# Fitting a nanobody to a putative addiction module antidote protein

The surface covered by this nanobody combined a helical face, a neighbouring strand and nearby loops of its target, a putative addiction module antidote protein from Hyphomicrobiales. The structures and outcomes described here all came from computational models, and none was checked by experiment.

Target sequence: MKKKKLDVSRKLDTPEQQGAYIGRAVATGDAPTIRNAVGVVARKRGMTHIASTTNLNRESLYRALGDQGNPEFATMLKVMKALGLKLSVASIASTARAKAKAEKKRSA

Starting nanobody: EVQLQASGGGLVQAGGSLRLSCAASGSNFEDIVLAWYRQSPGKERELVAKSLLDFSKYADSVKGRFTISNDAAKNTVDLQMNSLKPEDTAVYYCNAVLFRLRSGVISLSSVWGQGTQVTVSS

Predicted complex (target, then binder):
Amino acid sequence: MKKKKLDVSRKLDTPEQQGAYIGRAVATGDAPTIRNAVGVVARKRGMTHIASTTNLNRESLYRALGDQGNPEFATMLKVMKALGLKLSVASIASTARAKAKAEKKRSA
Amino acid sequence: EVQLQASGGGLVQAGGSLRLSCAASGSNFEDIVLAWYRQSPGKERELVAKSLLDFSKYADSVKGRFTISNDAAKNTVDLQMNSLKPEDTAVYYCNAVLFRLRSGVISLSSVWGQGTQVTVSS
């Protein structure tokens, strides 16, 4: 299957746009999609700069964030930090589950 | 607040086709990732199709038969189901994952729509 080329006209000019692009990738929950999105932004900002900021080997970074890469989680965290991004986590608590239960009661 | 409404289910004979639609209200589509799941009686809910940035991901059992797509005119994410089989019988649900970006922090939340029944008779 031929990989789609990312739309270079997509606006990734600001840190906010770049963060939103990565955020959407994270929302998919798909590891290759997330890796590729981080790679696009890292290349946009300059891989030499990211490698220097994270104290990572530049060639290793190119390989890790490429199509066939499988970066360690620590590598992803370092790169995301260099991009000015953090992930936050919360317990899975479903307010939608409570609403759905109330709706089922009403219809029963 | 985001609400999802799934439609397009029904009864169809094996080999037939259906098109499901998922409409999201109360949010900007650029901030939403949509997916289709299904649940057969006695089974856990399973992923059917998910939109990724450049590609779509499908369950192996539906590859080549189902296609997920955006319909910008209707503001929906659709699931075209062709060559339907009795084992495709299930309640189909759409799911949205919303993300927020605030001061460099990415936060996620998830919303489920009401299901729509698909029944494929042999």
């Amino acid at each position: 299957m031929k990989k789609k080329k990312l739309d270079v006209s997509r606006k990734l000019d600001t840190p906010e746009q770049q963060g939103a692009y990565i955020g959407r990738a994270v929302a998919t929950g798909d590891a290759p999609t997330i890796r590729n999105a981080v790679g696009v932004v890292a290349r946009k900002r300059g891989m030499t700069h990211i490698a220097s900021t994270t104290n990572l080997n530049r060639e290793s970074l190119y390989r890790a964030l490429g199509d066939q890469g499988n970066p360690e989680f620590a590598t992803m965290l370092k790169v995301m930090k260099a991009l000015g991004l953090k992930l936050s986590v919360a317990s899975i608590a479903s307010t939608a589950r409570a609403k759905a239960k109330a709706e089922k009661k009403r219809s029963a | 607040e985001v609400q999802l409404q799934a439609s397009g289910g029904g009864l169809v004979q094996a080999g037939g086709s259906l098109r499901l639609s998922c409409a999201a209200s109360g949010s900007n589509f650029e901030d939403i990732v949509l997916a289709w799941y299904r649940q057969s009686p006695g089974k856990e809910r399973e992923l059917v199709a998910k939109s990724l940035l450049d590609f779509s991901k499908y369950a192996d059992s539906v590859k080549g038969r189902f296609t997920i797509s955006n319909d910008a005119a209707k503001n929906t994410v659709d699931l075209q189901m062709n060559s339907l089989k009795p084992e495709d019988t299930a309640v189909y649900y759409c799911n949205a994952v919303l993300f927020r970006l605030r001061s460099g922090v990415i936060s996620l939340s998830s919303v489920w729509g009401q299901g729509t029944q698909v029944t494929v008779s042999s």

Residues are numbered sequentially along each chain, without an antibody numbering scheme. At the start, CDR1 and CDR2 gathered around the target's R24, T28 and D30, while CDR3 crossed the helix and reached the strand at K86 and S88. Every replacement was in the binder, and each variant was built from, and compared with, the current lead.

## CDR3 across the helix and strand

The first variant combined E30->D in CDR1 with G104->Q in CDR3, and it ranked lower. In the starting binder, E30 had made a backbone hydrogen bond to the target's R24, and G104 had bonded backbone to backbone with the target's K86. The variant could not be placed reliably on the target. Glycine allows backbone shapes that glutamine finds awkward, but the shorter acid at position 30 may also have mattered.

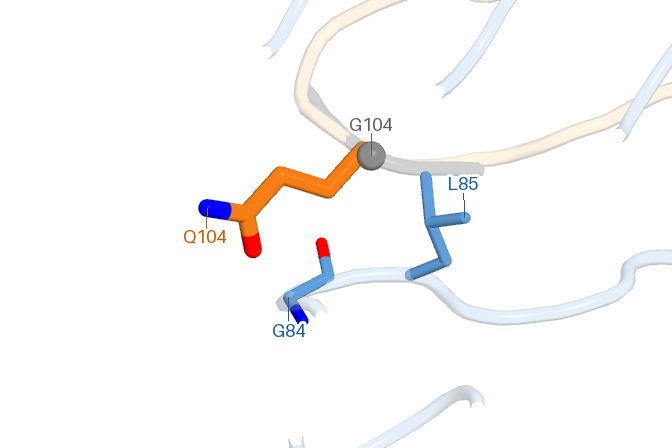
G104->Q near the target's G84 and L85, with the old side chain in gray, the new one in orange and target residues in blue. Throughout, dashed lines are the polar contacts of just the one model drawn; some don't hold up in repeat predictions, and the text doesn't count them.

F99->M in CDR3 was predicted to strengthen binding by a large margin, and it became the current lead. The phenylalanine had rested against the target's A20, G23, R24 and A27, whereas methionine touched only A20 and G23 in this model, so extra contact did not explain the gain. Alanine and glycine leave a shallow patch on a helix, and a slender, flexible side chain may have settled there more easily than a rigid ring.

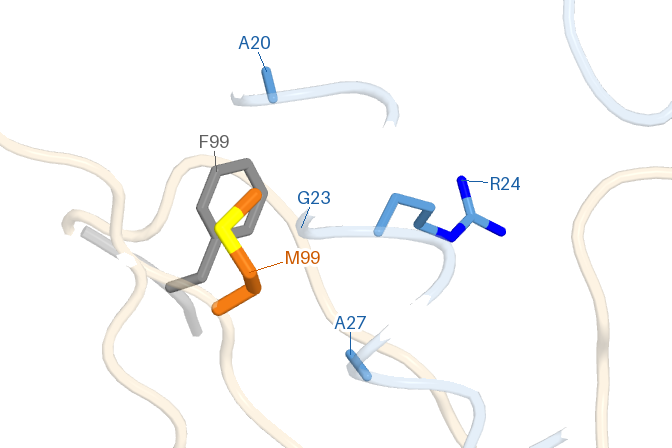
F99->M beside the target's A20, G23, R24 and A27.

Further along CDR3, V105->I left the ranking essentially unchanged. Both side chains only grazed the target's K86 and S88. The extra carbon apparently found nothing to fill, and valine stayed.

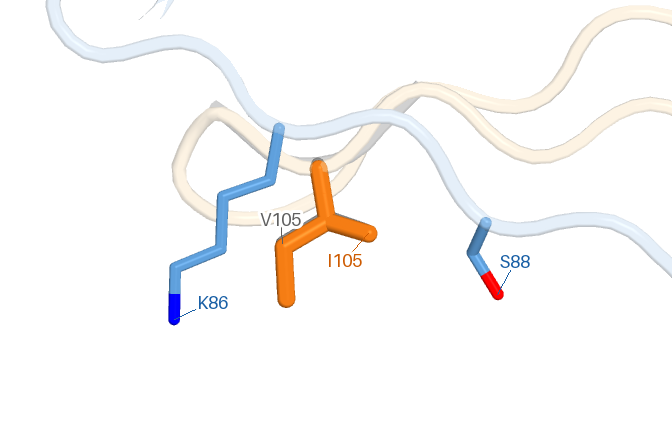
V105->I with the target's K86 and S88.

## The helical face around R24 and T28

With S51->V and L53->I in CDR2 and L101->K in CDR3, the modelled interaction got weaker. The binder sat differently, and position 51 lost its faint contact with the target's T28. Isoleucine 53 kept leucine's contacts with the target's Y21, R24, A25 and T33 and added T28. Lysine 101, however, held no consistent contact where leucine had covered the target's G19 and A20. A charge is a poor match for that small nonpolar patch, though its share of the loss was not isolated.

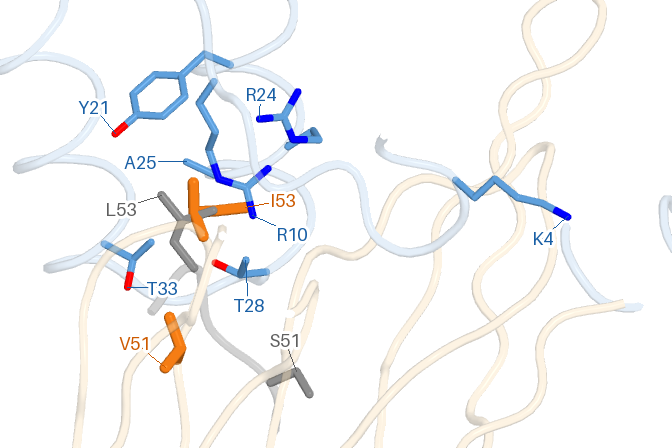
L53->I and S51->V among the target's K4, R10, Y21, R24, A25, T28 and T33.

The pair V33->Q in CDR1 and G104->T in CDR3 scored far below the current lead. No dependable complex emerged. Valine had fitted against the target's A27 and T28, where a longer, polar glutamine might struggle for room. Threonine's branched side chain might also have strained the backbone that bonded to the target's K86. Either could account for the result.

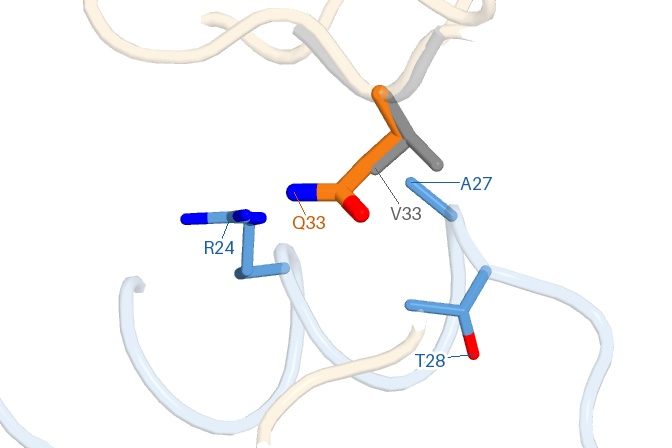
V33->Q near the target's R24, A27 and T28, with the variant laid onto the earlier design's pose.

For D31->N and I32->T in CDR1, together with S107->T in CDR3, the predicted effect was positive, and all three were carried forward. In the current lead, D31 had lain against the target's R24 and formed a salt bridge with it, which asparagine exchanged for a hydrogen bond. Position 32 gave up a marginal contact with the same arginine. Threonine 107 rested on the target's S88, which serine had only brushed. Its added methyl group and preference for extended backbones could have helped beside the strand, but the credit belonged to the set.

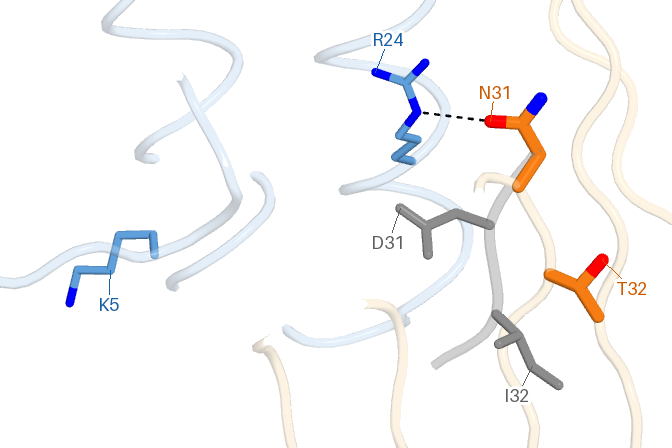
D31->N and I32->T with the target's K5 and R24.

## CDR2 and the target's N-terminal loop

A variant carrying F55->W in CDR2 and V105->T in CDR3 ranked higher and became the current lead. Phenylalanine had by then been lying against the target's T28 and D30. Tryptophan kept those contacts, reached K5 and L6, and hydrogen-bonded to T33 and the backbone of K4. Its larger ring system and polar NH seemed well suited to this mixed surface between loop and helix. Threonine 105 also sat more closely against the target's K86 than valine had, so tryptophan could not take sole credit.

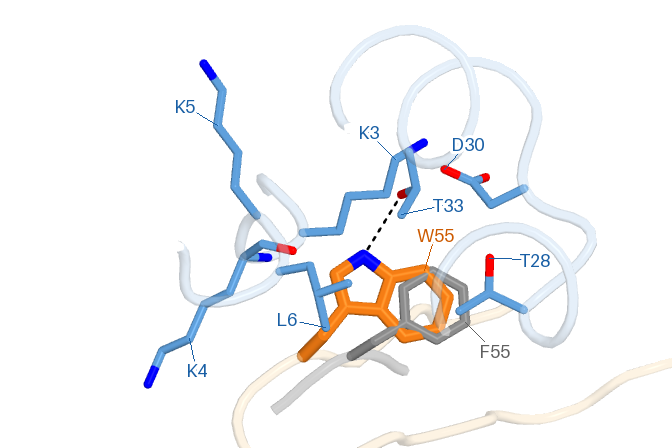
F55->W among the target's K3, K4, K5, L6, T28, D30 and T33.

## CDR3 along the strand, and the flanking loops

N31->Q in CDR1 plus L108->E in CDR3 was predicted to weaken binding severely. The model found no convincing placement for this binder. N31 had hydrogen-bonded to the target's R24, while L108 had covered V26 and A27 with its side chain and bonded to S88 and A90 through its backbone. Burying a carboxylate against nonpolar residues is costly, which made glutamate the likelier cause, although the longer amide at 31 was not tested alone.

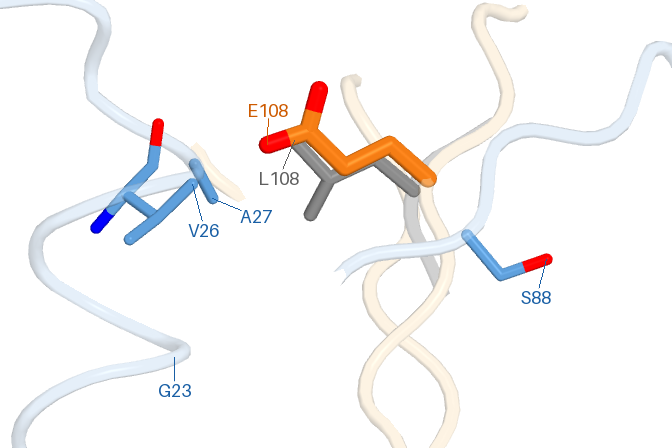
L108->E near the target's G23, V26, A27 and S88, with the variant laid onto the earlier design's pose.

Combining S56->T in CDR2 with S103->R and S109->T in CDR3 gave about the same ranking as the current lead. Threonine 56 gained a glancing contact with the target's K3, and position 103 stayed clear of the target with either side chain. Serine 109 had touched the target's A90 and I92, whereas threonine only skimmed A90. These looked like peripheral changes, and none was kept.

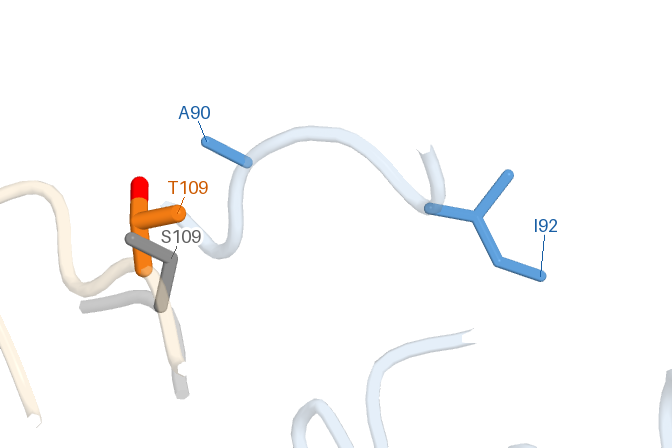
S109->T beside the target's A90 and I92.

S56->T and S109->T without the arginine also scored level with the current lead. This time threonine 56 brushed the target's K4, and threonine 109 again made only light contact with A90. The two variants together suggested that a positive charge at 103 made little difference. Both serines remained.

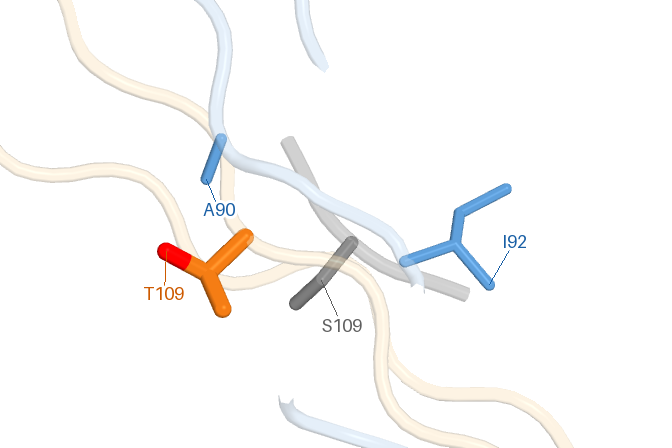
S109->T in the two-replacement variant, with the target's A90 and I92.

## The shallow helical patch and its surroundings

M99->L in CDR3 ranked lower. Methionine in the current lead spanned the target's A20, G23 and R24, but leucine lost A20, and a backbone hydrogen bond gained between binder E30 and target R24 did not make up the difference. Since phenylalanine had also touched A20 and still ranked below methionine, reach alone was not the explanation. An unbranched, adaptable side chain best fitted all three results.

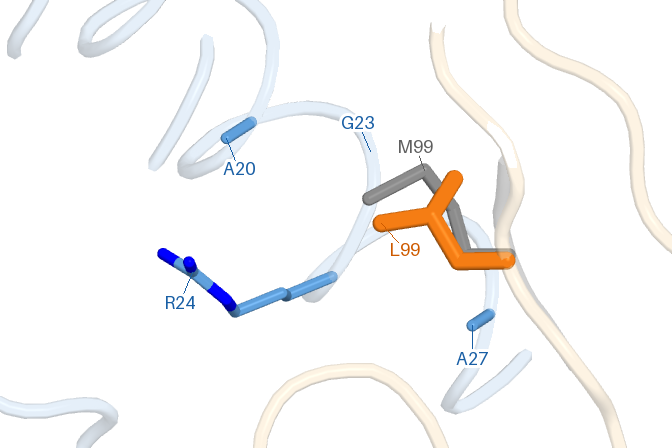
M99->L against the target's A20, G23, R24 and A27.

When K57->T in CDR2 was joined by L101->F and I106->G in CDR3, the predicted effect was strongly negative. The binder had no trustworthy position on the target. K57 had formed a salt bridge with the target's D30, and L101 had lain over E16, G19 and A20. I106 had contacted the target's G23, L85 and L87 while bonding backbone to backbone with K86 and S88. Glycine would remove that hydrophobic filling and loosen the strand, but the lost charge and the bulkier ring at 101 could also have contributed.

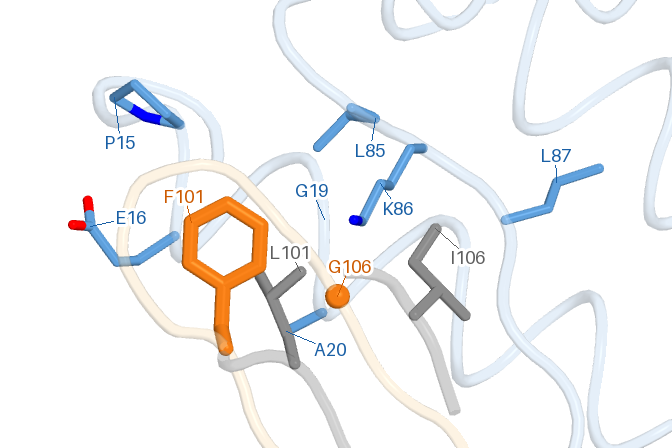
I106->G and L101->F with the target's P15, E16, G19, A20, L85, K86 and L87.

W55->M in CDR2, with G104->M and T107->L in CDR3, scored below the current lead. Methionine 55 lost tryptophan's contacts and hydrogen bonds and merely grazed the target's M1. The binder shifted: its L52 moved from the target's R24 to T28 and D30, its L53 met R24, and its L108 lost the backbone bonds to S88 and A90. Leucine 107 still rested on the target's S88. Methionine 104 kept the backbone bond to the target's K86 and added contacts with P15, E16 and L85, so that bond did not strictly require glycine. Losing tryptophan and part of the strand pairing plausibly outweighed those additions.

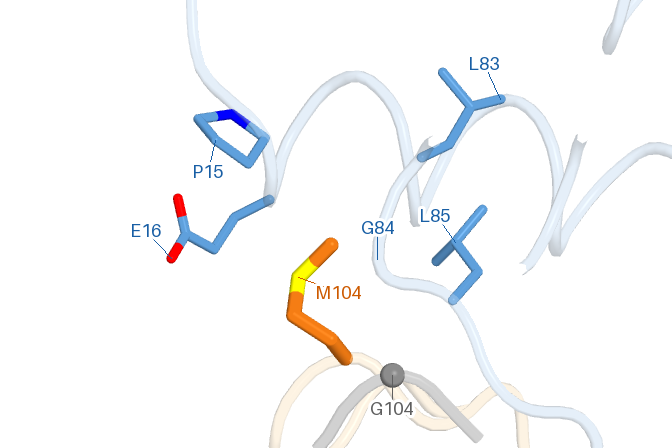
G104->M near the target's P15, E16, L83, G84 and L85.

## Side chains around R24, V26 and A27

L52->A in CDR2 made no appreciable difference to predicted binding. Leucine had touched the target's L6 and R24, and alanine made no lasting contact. Those contacts apparently contributed little, a reminder that a residue can sit in an interface without carrying it. Leucine was retained.

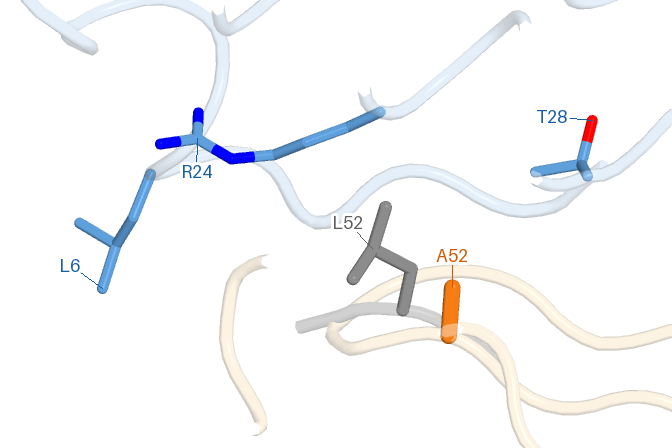
L52->A with the target's L6, R24 and T28.

With L108->V in CDR3, the modelled interaction was about as strong as before. Valine kept the contact with the target's A27 and the backbone bond to S88, but lost V26 and the bond to A90. Meanwhile, binder I106 gained a contact with the target's I22, perhaps compensating. A smaller hydrophobic residue was thus tolerated, though it was not adopted.

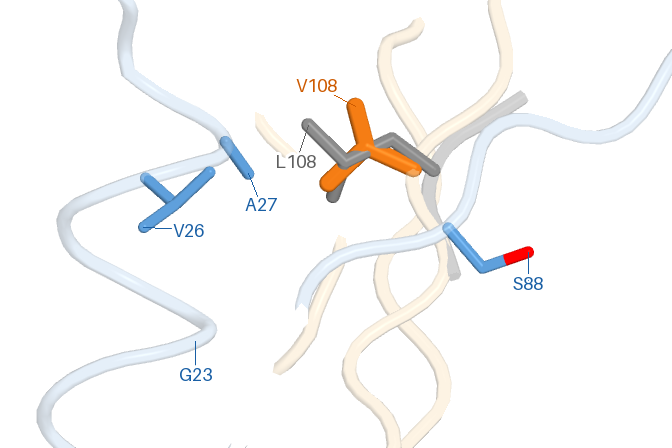
L108->V beside the target's G23, V26, A27 and S88.

The CDR3 replacements V97->A, I106->L and L108->E together ranked far lower. No reliable binding arrangement was found. Alanine shortened a side chain that had touched the target's A27, and leucine reshaped the one lying between G23, L85 and L87. Glutamate again put a charge where leucine had covered the target's V26 and A27. Its presence in two severe losses strengthened the suspicion against it, although it had company both times.

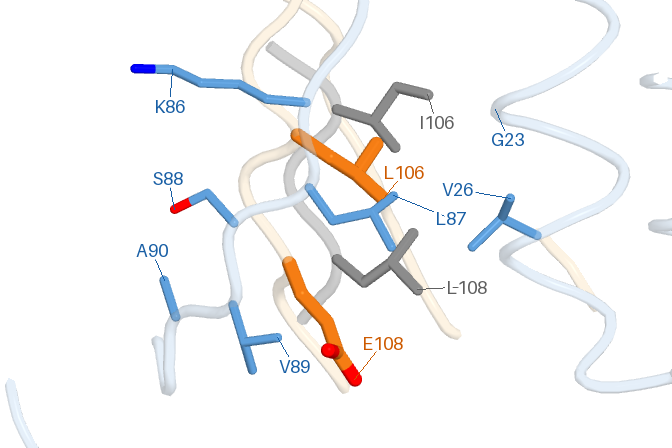
I106->L and L108->E near the target's G23, V26, K86, L87, S88, V89 and A90, with the variant laid onto the earlier design's pose.

L108->G with S110->D, both in CDR3, was predicted to weaken binding sharply. The model could not settle on a credible complex. Glycine removed the side chain covering the target's V26 and A27 and probably made the adjoining backbone more mobile, while aspartate added a charge where serine had lightly touched A90. Given the tolerance of valine, position 108 seemed to need some hydrophobic bulk, though aspartate's role remained unresolved.

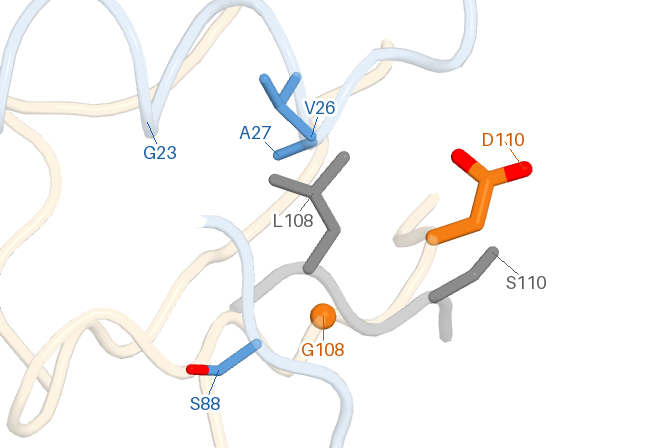
L108->G and S110->D with the target's G23, V26, A27 and S88.

## The whole interface

The best design overall carried D31->N, I32->T, F55->W, F99->M, V105->T and S107->T. It ranked far higher than the starting nanobody, and its interface was predicted with confidence.

Final nanobody: EVQLQASGGGLVQAGGSLRLSCAASGSNFENTVLAWYRQSPGKERELVAKSLLDWSKYADSVKGRFTISNDAAKNTVDLQMNSLKPEDTAVYYCNAVLMRLRSGTITLSSVWGQGTQVTVSS

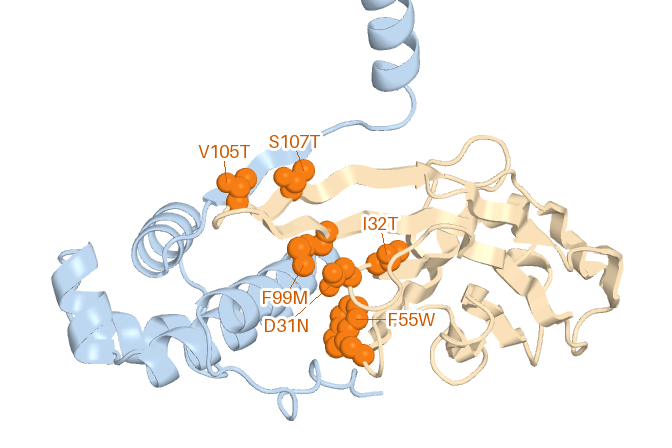
The final complex, with the target in pale blue, the binder in pale orange and the side chains that differ from the start as orange spheres.

## What this target wants from a binder

The predictions favored nonpolar side chains of the right shape over the target's helical face. The clearest case was binder position 99, where flexible methionine outranked both phenylalanine and leucine over A20, G23 and R24. The binder's V33, V97 and L101 covered the surrounding helix, although their importance was never tested individually.

Along the target's strand, the favored design paired the backbones of binder G104, I106 and L108 with K86, S88 and A90. Isoleucine at 106 and leucine or valine at 108 supplied hydrophobic contact with the helix, and threonines at 105 and 107 arrived in improved variants. Elsewhere, the predictions favored the combination of binder W55 between the target's N-terminal loop and T33, E30 and N31 as polar partners for R24, K50 bonding to the backbone of T28, and K57 opposite D30.

Binder positions 52, 56, 103 and 109 tolerated the replacements tried in the variants that held level. The models argued for avoiding charge at 101 or 108, glycine at 106 or 108, and replacement of V33, W55 or G104. Those warnings all came from combined replacements, so they were less certain than the preference for methionine at 99.